# Redesigning a minibinder against PyrR, step by step

The target is PyrR, a bifunctional pyr operon regulator and uracil phosphoribosyltransferase from Pseudomonadota: MPGNPLPDAEQLLQALIEQMRPTVGPETGLIGIHTGGVWVAERLHQALGVKVPLAALDVSFYRDDYQSRGLHRDVQRSDISFEVEERDLVLVDDVLYTGRTIRAALNEIFDYGRPGRVQLAALIDRGGRQLPIAADFLGATAQLQPGQSVELTRDAEGRLKLVLHEEKP

The starting design is a 69-residue minibinder: GLTLREKYAQLRREIEQLKFRVKKGLATEEDVEDFFRRVYEVDPILYEHLLPKKERFMKRLEKQRRRRQ

Co-folded model of the target and the binder:
């Protein structure tokens, strides 16, 4: 069964909002993982009425492929302005893959303090997990064929869109 | 000389070692500045990315200094 058609990202976002509504309160800390995770987290923050400022993490240095990116002019810095200690948090990522990005994000969070509960929200799970990590809130799963990848983009109007990429032999 | 990939791997090891030394009170502000200077020399964009971590190290050192005085 081909997994080529990707779900509508805006519908997945609505699904996340509804899943999170019973759990996320005004004092819950939302932490988006740059860059697509921050886009998702911005929408969740607004929709769920969270009063605590949105936080962001950039964990790109800890990714295995960092050195292949070269130098970039835009650096999107980590910013967590609320107290982490004993606070319930939700990490927000766009595409859940190996789990290594989530592990890196957890390491960074614990440098700020010892949170209460840390949960994971992801717009889409593409499979290929290499760590025992799962989303607590999930928009959808995707079944990708070898050579395929998924990217979250944002258009000129600010709408989110999932794009399927294929590597050809 | 080290390749760029090897330089990044070394920086990853060094930042964890620096973090440990900062937590144990075995690091100085000069140690932190020297490390982050080396980060800048390898990759100025990485330096900008890691600025919040540098700031946290410096705050920890300042807090440790106050406790001793």
């Amino acid at each position: 069964m081909p997994g080529n058609p990707l779900p509508d990202a805006e519908q997945l976002l609505q699904a996340l909002i509804e899943q999170m509504r019973p759990t996320v309160g005004p004092e819950t800390g939302l932490i988006g993982i740059h860059t697509g995770g921050v886009w998702v987290a911005e929408r969740l923050h607004q929709a769920l009425g969270v009063k605590v400022p949105l936080a962001a993490l950039d964990v790109s240095f800890y990714r295995d492929d960092y050195q292949s990116r070269g130098l970039h002019r835009d650096v999107q810095r980590s910013d967590i302005s609320f107290e982490v200690e004993e606070r319930d948090l939700v990490l927000v990522d766009d595409v859940l893959y190996t789990g290594r990005t989530i592990r890196a994000a957890l390491n960074e969070i614990f440098d700020y303090g010892r949170p209460g509960r840390v949960q994971l929200a992801a717009l889409i799970d593409r499979g290929g997990r290499q760590l025992p990590i799962a989303a607590d809130f999930l928009g959808a799963t995707a079944q990708l064929q070898p050579g395929q990848s998924v990217e979250l983009t944002r258009d000129a109007e600010g709408r989110l869109k999932l794009v399927l990429h294929e590597e050809k032999p | 000389g080290l390749t760029l990939r090897e330089k990044y791997a070394q920086l990853r090891r060094e930042i964890e070692q620096l973090k440990f030394r900062v937590k144990k009170g075995l690091a100085t502000e000069e140690d932190v500045e020297d490390f982050f200077r080396r980060v800048y020399e390898v990759d100025p964009i990485l330096y900008e990315h890691l600025l919040p971590k540098k700031e946290r190290f410096m705050k920890r050192l300042e807090k440790q200094r106050r406790r001793r005085q």

Helices 1 and 3 of the binder lie across a site that includes the target's aromatic Phe61, Tyr66 and Tyr112, its acidic Asp58, Glu108 and Asp111, and a loop bearing Leu71 and Val75. All structures and outcomes here are computed, and none comes from an experiment. Each step modifies the parent sequence, meaning the best design so far, and is judged against it.

## Step 1

Binder Ile45 rests on the target's Leu71, His72 and Val75. Binder Leu46 lies against target Phe61, which Leu11 only grazes, and Glu55 has no steady partner. Is L11F + I45T + L46K + E55D predicted to help, hurt or be neutral?

It hurts, and no reliable bound arrangement emerges. Putting polar threonine and charged lysine on a hydrophobic face is a plausible cause, though the substitutions cannot be separated. The starting design remains the parent sequence.

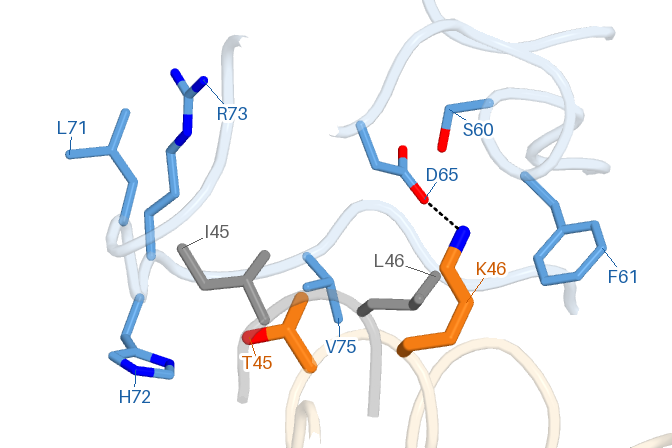
I45T and L46K near target Phe61, Leu71 and Val75, with old side chains gray, new ones orange and target residues blue. Only one of the repeated predictions is pictured each time, with dashes for its possible hydrogen bonds; the text goes by what most predictions agree on, which may be fewer bonds.

## Step 2

Binder Ile15 brushes target Tyr62, Ile45 sits on the Leu71 loop, Glu48 touches Val75, and His49 hydrogen-bonds to Asp58. Should we expect tighter, looser or the same binding from I15Y + I45F + E48D + H49Y?

Far tighter, by prediction, and this becomes the parent sequence. The binder shifts position. Its Tyr15 meets target Phe61 and hydrogen-bonds to Asp111, Phe45 covers Leu71, Arg73 and Val75, and Asp48 forms a salt bridge with Arg77. Binder Tyr49 keeps the bond to target Asp58 while reaching Leu71, Val75 and Arg77, although Arg56 loses its bonds to Glu108 and Tyr112.

Tyrosine probably suits this mixed surface because its ring covers nonpolar atoms while its hydroxyl can pair with a carboxylate. The credit belongs to the whole set.

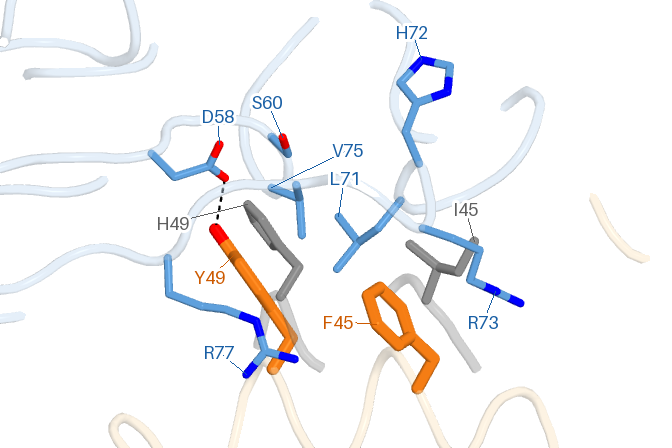
H49Y and I45F beside target Asp58, Leu71, Val75 and Arg77.

## Step 3

Binder Tyr8 contacts target Tyr66, Arg69 and Gly70, and Tyr49 spans Asp58 and the neighbouring loop. Binder Lys19 pairs with target Asp111, while Lys53 pairs with Glu108 and Asp111 and leans on Phe61. Is Y8W + K19H + Y49K + K53I predicted to be the better binder?

No, it is predicted to be far worse, with no dependable placement on the target. Removing the lysines that face the acidic patch may be costly, as may losing the ring at 49. The parent sequence stays.

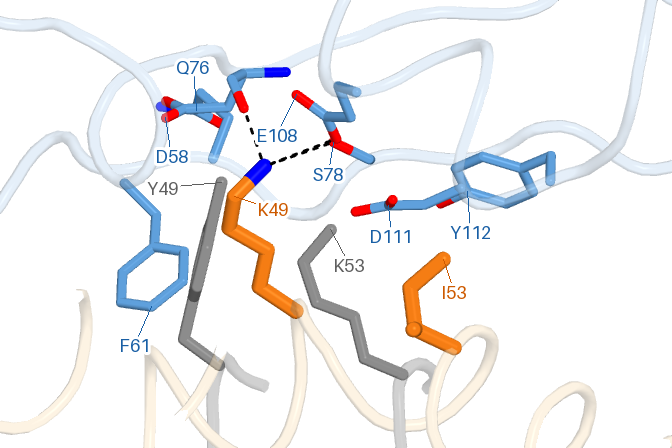
Y49K and K53I near target Asp58, Phe61, Glu108 and Asp111.

## Step 4

Binder Arg12 lies against target Phe61 and Tyr66 and hydrogen-bonds to the backbone of Phe61 and Arg63. In what direction, if any, would R12F move predicted binding?

Upward, so R12F joins the parent sequence. Phe12 nestles among the target's Phe61, Tyr62, Tyr66 and Gln67. Arginine's hydrogen bonds disappear, as does the binder's Tyr8 backbone bond to target Tyr66. This lone substitution suggests that filling the aromatic cluster with a ring is worth more than those polar links.

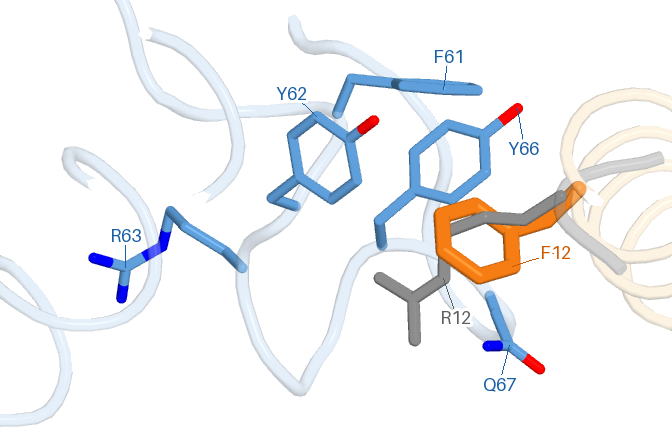
R12F among target Phe61, Tyr62, Tyr66 and Gln67.

## Step 5

Binder Arg5 touches target Ser68, Phe12 fills the aromatic cluster, Tyr15 links Phe61 and Asp111, and Phe45 covers the Leu71 loop. How would you characterise the computed effect of R5E + F12R + Y15I + F45K?

It is strongly unfavourable, and the parent sequence stands. Binder Glu5 and Ile15 hardly reach the target, and Arg12 retains only Phe61. Lys45 gains hydrogen bonds to the target backbone at His72 and Arg73 but leaves Val75. These bonds apparently cannot make up for the lost aromatic packing.

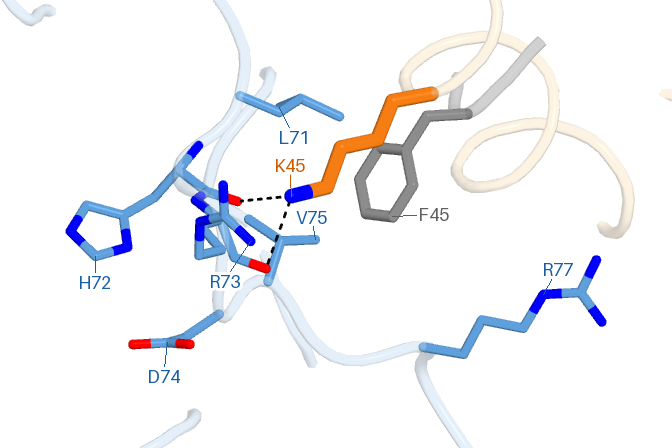
F45K beside target Leu71, His72, Arg73 and Val75.

## Step 6

Binder Ala9 touches target Gln67 and Leu46 touches Leu71, while Tyr15 and Tyr49 hydrogen-bond to target Asp111 and Asp58, respectively. What is the predicted verdict on A9R + Y15F + L46M + Y49F?

Unfavourable, with much weaker binding expected and no convincing complex, so the set is dropped. Phenylalanine keeps tyrosine's ring but lacks its hydroxyl, which suggests that the bonds to the aspartates matter. The bulk of Arg9 or the altered shape at 46 could also contribute.

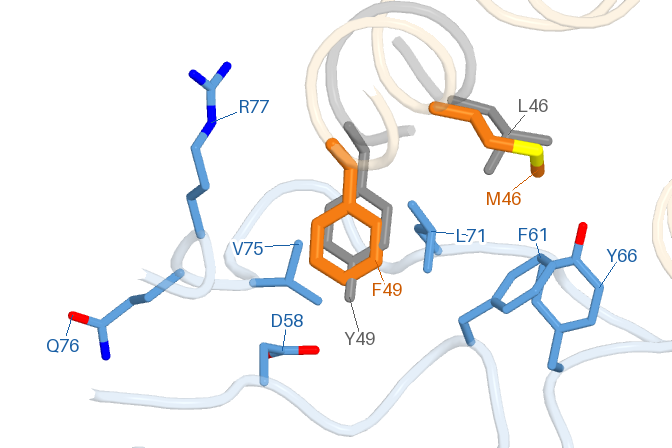
Y49F and L46M near target Asp58, Phe61 and Leu71.

## Step 7

Binder Lys59, in helix 3, makes no lasting contact with the target. Does K59P help, hurt or leave predicted binding alone?

It hurts badly and is discarded. Pro59 has no steady contact either. Elsewhere, binder Arg56 loses a bond to the target's Asp111 backbone, while Asp43 and Tyr49 gain polar contacts, changes that do not explain so large a drop. Proline lacks the backbone NH that a helix needs, so it probably disturbs helix 3.

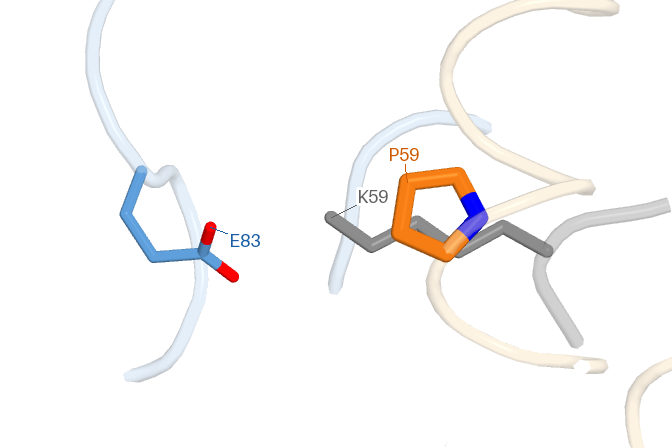
K59P shown with target Glu83.

## Step 8

Binder Arg5 meets target Ser68, Tyr15 bonds to Asp111, and Phe45 and Tyr49 share Leu71 and Val75. Is binding modelled as tighter, looser or the same with R5Q + Y15F + F45T + Y49L?

Much looser, and the binder finds no trustworthy position. The likely cost is losing both tyrosine hydroxyls along with the rings that cover the target loop. The parent sequence is kept.

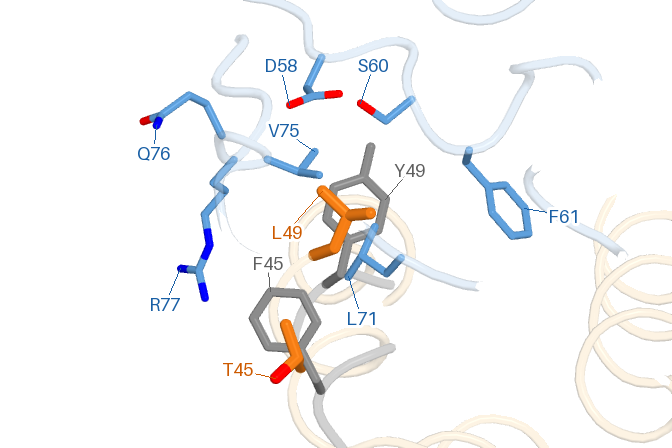
Y49L and F45T near target Asp58, Leu71, Val75 and Arg77.

## Step 9

Binder Glu16 hydrogen-bonds to target Tyr62, and Arg5 rests on Ser68. Binder Tyr15 and Lys53 both engage target Phe61 and Asp111, with Lys53 also reaching Glu108. Is R5E + Y15F + E16A + K53F predicted to bind better?

No, the prediction is far worse, without a credible docked structure, and nothing carries forward. A ring at 53 might suit target Phe61, but it cannot form salt bridges. With the hydroxyl at 15 also gone, the acidic patch is probably left short of partners.

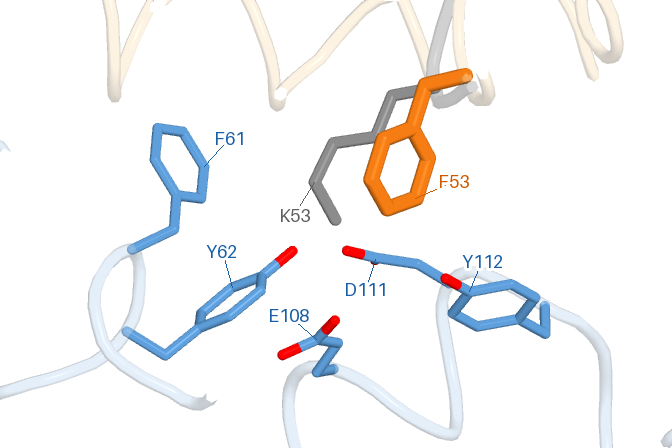
K53F near target Phe61, Glu108 and Asp111.

## Step 10

Binder Arg56 lies on target Tyr112 and hydrogen-bonds to the backbone of Asp111. Which way, if any, would R56A move computed binding?

It stays about where it is, and the parent sequence keeps arginine. Ala56 still touches target Tyr112, and small gains appear elsewhere, including binder Pro52 against target Arg77. Arginine's hydrogen bond seems to be dispensable.

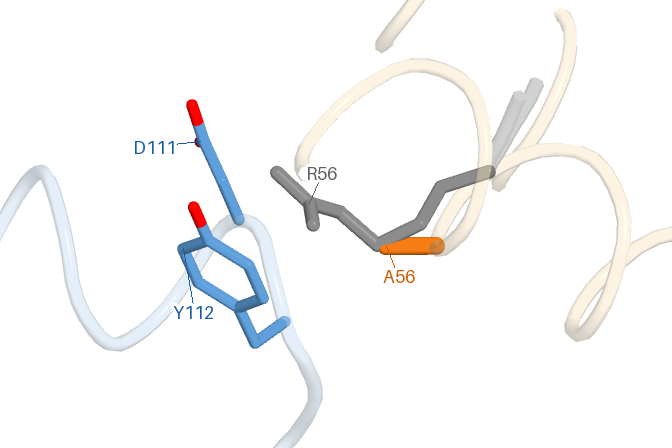
R56A beside target Asp111 and Tyr112.

## Step 11

Binder Ala9 meets target Gln67, Tyr15 bonds to Asp111, Glu16 bonds to Tyr62, and Phe45 lies on the Leu71 loop. How would you describe the predicted effect of A9K + Y15T + E16Y + F45M?

Very unfavourable: the model cannot place the binder with confidence, and the set is rejected. Threonine has a hydroxyl but is probably too short to stand in for Tyr15, and flexible methionine may cover the loop less well than a ring.

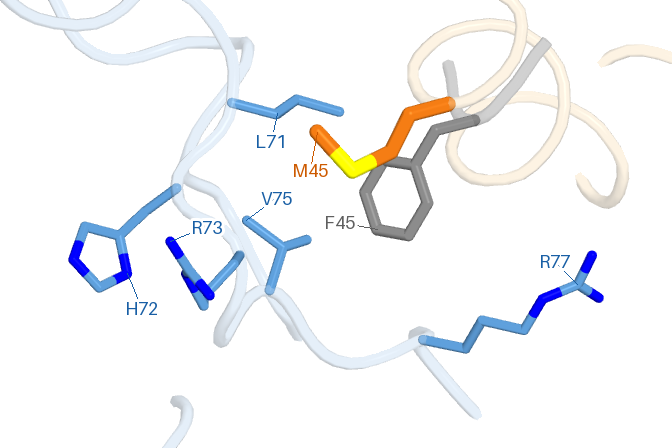
F45M beside target Leu71, Arg73 and Val75.

## Step 12

Binder Arg5, near the start of helix 1, rests against target Ser68. What is the verdict on R5H?

Neutral, with predicted binding essentially unchanged, so it is not adopted. His5 keeps the contact and adds a hydrogen bond to the target's Ser68 backbone. At this edge of the interface, such a bond may do little more than replace one to water.

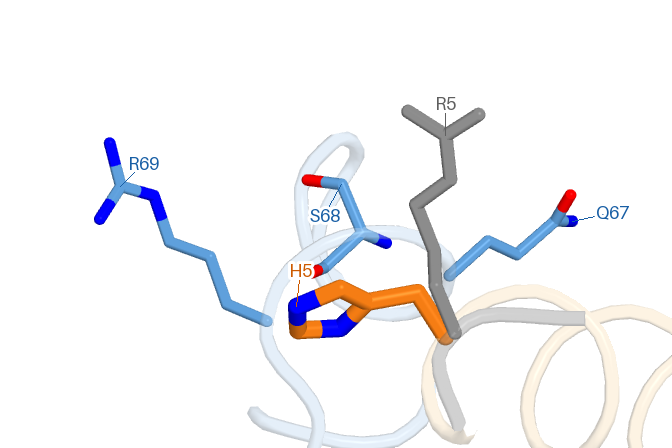
R5H near target Gln67, Ser68 and Arg69.

## Step 13

Binder Tyr15 contacts target Phe61 and Asp111, and Phe45 contacts Leu71, Arg73 and Val75. Would you rate Y15L + F45I as helpful, harmful or neutral in the prediction?

Very harmful, with no well-supported binding mode, so the parent sequence holds. Both replacements are hydrophobic, which suggests that oiliness alone is not enough. Isoleucine does sit on the loop in the starting design, so suspicion leans toward losing Tyr15, though neither substitution is tested alone.

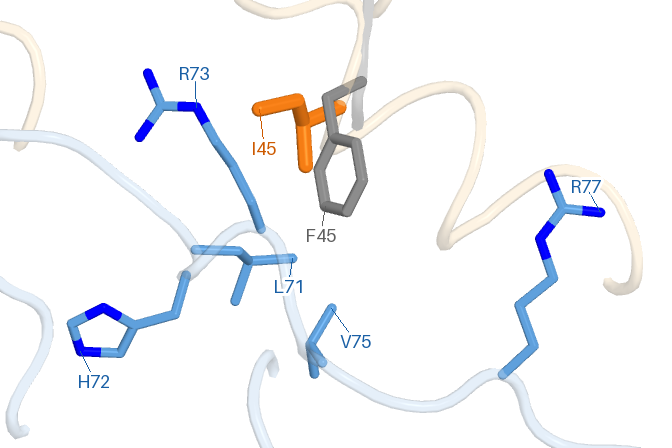
F45I beside target Leu71, Arg73 and Val75.

## Step 14

Binder Phe12 and Tyr15 share target Phe61, Phe45 covers the Leu71 loop, and Asp48 now only skims Arg77. Does F12R + Y15L + F45K + D48N give tighter, looser or the same predicted binding?

Far looser, with no reliable complex, and it is set aside. Reversing R12F probably costs something, given step 4, and removing the rings at 15 and 45 likely compounds the loss. The role of Asn48 cannot be told apart.

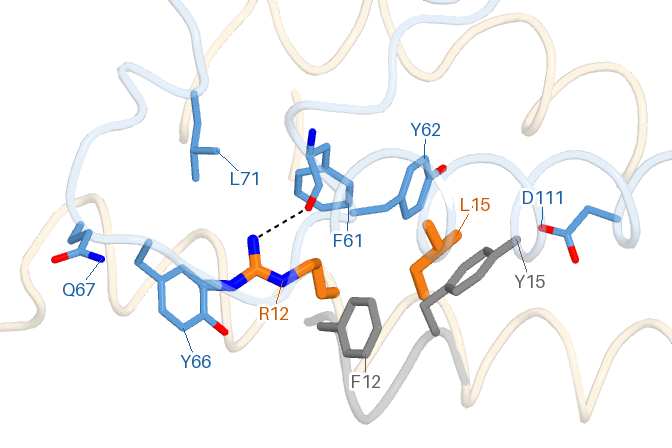
F12R and Y15L near target Phe61, Tyr62, Tyr66 and Asp111.

## Step 15

Binder Leu50 presses against target Phe61, while Lys59 has no regular partner. Is the L50N + K59Q variant predicted to be the better binder?

No, it is predicted to be much worse, and its placement is uncertain. The parent sequence stays. Glutamine is generally comfortable in helices, so Asn50 is the likelier cause: it puts a polar amide where leucine covers an aromatic ring.

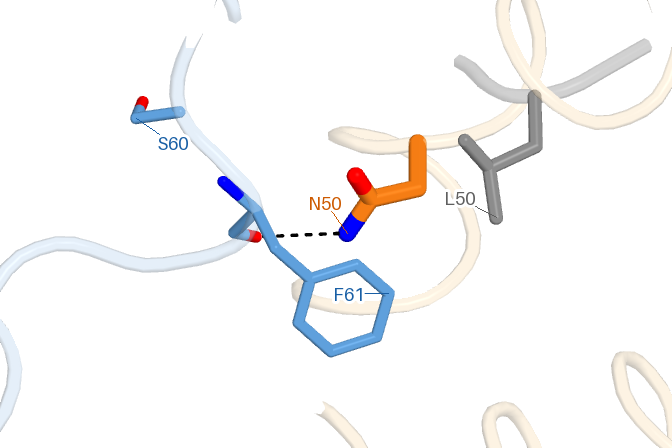
L50N beside target Ser60 and Phe61.

## Step 16

Binder Tyr8 contacts target Tyr66 and Gly70, and Arg56 lies on Tyr112 while bonding to the Asp111 backbone. In what direction, if any, would Y8H + R56Y shift modelled binding?

Upward, and the pair enters the parent sequence. His8 only grazes target Tyr66, while Tyr56 lies against Asp111 and Tyr112. Binder Tyr15 adds packing on target Asp111, and Tyr49 gains Phe61 and a bond to the Asp58 backbone. A ring at 56 may offer a better surface than arginine or alanine, or the smaller His8 may let the binder settle. The pair leaves this open.

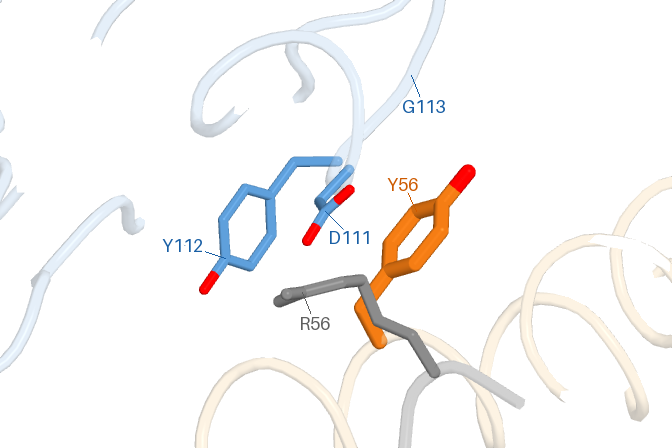
R56Y beside target Asp111, Tyr112 and Gly113.

## Step 17

Binder Lys24, in helix 1, has no steady contact with the target. How would you characterise the expected effect of K24M?

Neutral: predicted binding is about the same, and lysine stays. Met24 makes no steady contact either, presumably because this position lies too far from the target.

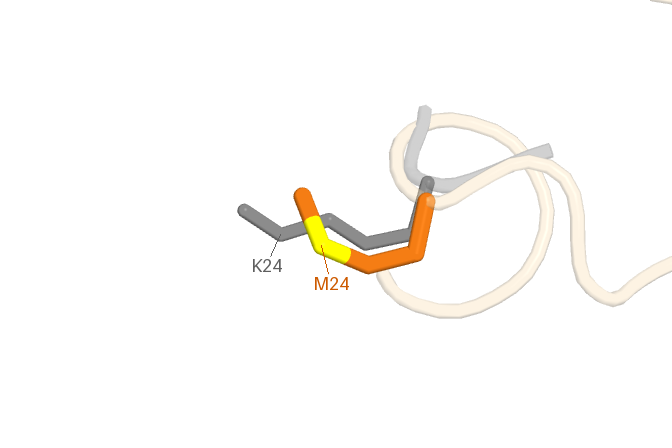
K24M, with no target residue close enough to be drawn.

## The best design and what the target wants

The best design comes from step 16 and carries Y8H + R12F + I15Y + I45F + E48D + H49Y + R56Y. It is predicted to bind far better than the start, with a confidently modelled interface.

Its sequence is: GLTLREKHAQLFREYEQLKFRVKKGLATEEDVEDFFRRVYEVDPFLYDYLLPKKEYFMKRLEKQRRRRQ

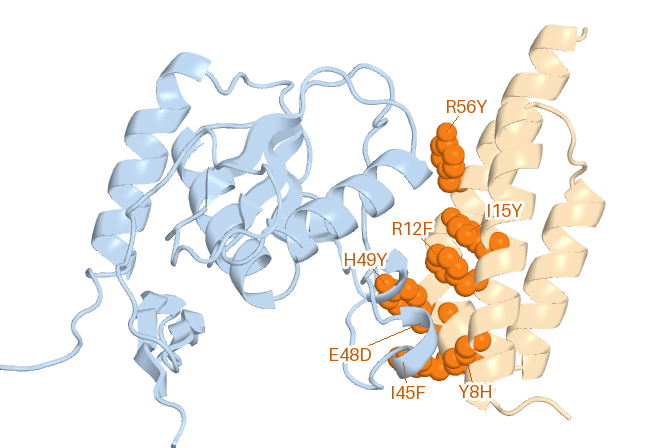
The final complex, with the target pale blue, the binder pale orange and side chains that differ from the start as orange spheres.

The predictions favour a binder that surrounds the target's Phe61 with rings and nonpolar side chains. Phenylalanine at binder position 12, within the target's aromatic cluster, has the clearest individual support. Tyrosines at 15 and 49 combine packing with hydrogen bonds to target Asp111 and Asp58. Binder Phe45 and Leu46 cover the Leu71 loop, Leu50 covers Phe61, and Tyr56 meets Tyr112. Around these, binder Lys19 and Lys53 answer the acidic patch, Glu16 bonds to target Tyr62, and Asp48 pairs with Arg77. Most of these preferences are inferred from grouped substitutions.

The predictions argue against sets that remove those rings, hydroxyls or lysines, against polar side chains at 45, 46 and 50, and against proline at 59 in helix 3. Histidine at 5 and methionine at 24 make little computed difference. The favoured pattern is an aromatic core on intact helices, with hydroxyls and positive charges facing the target's carboxylates.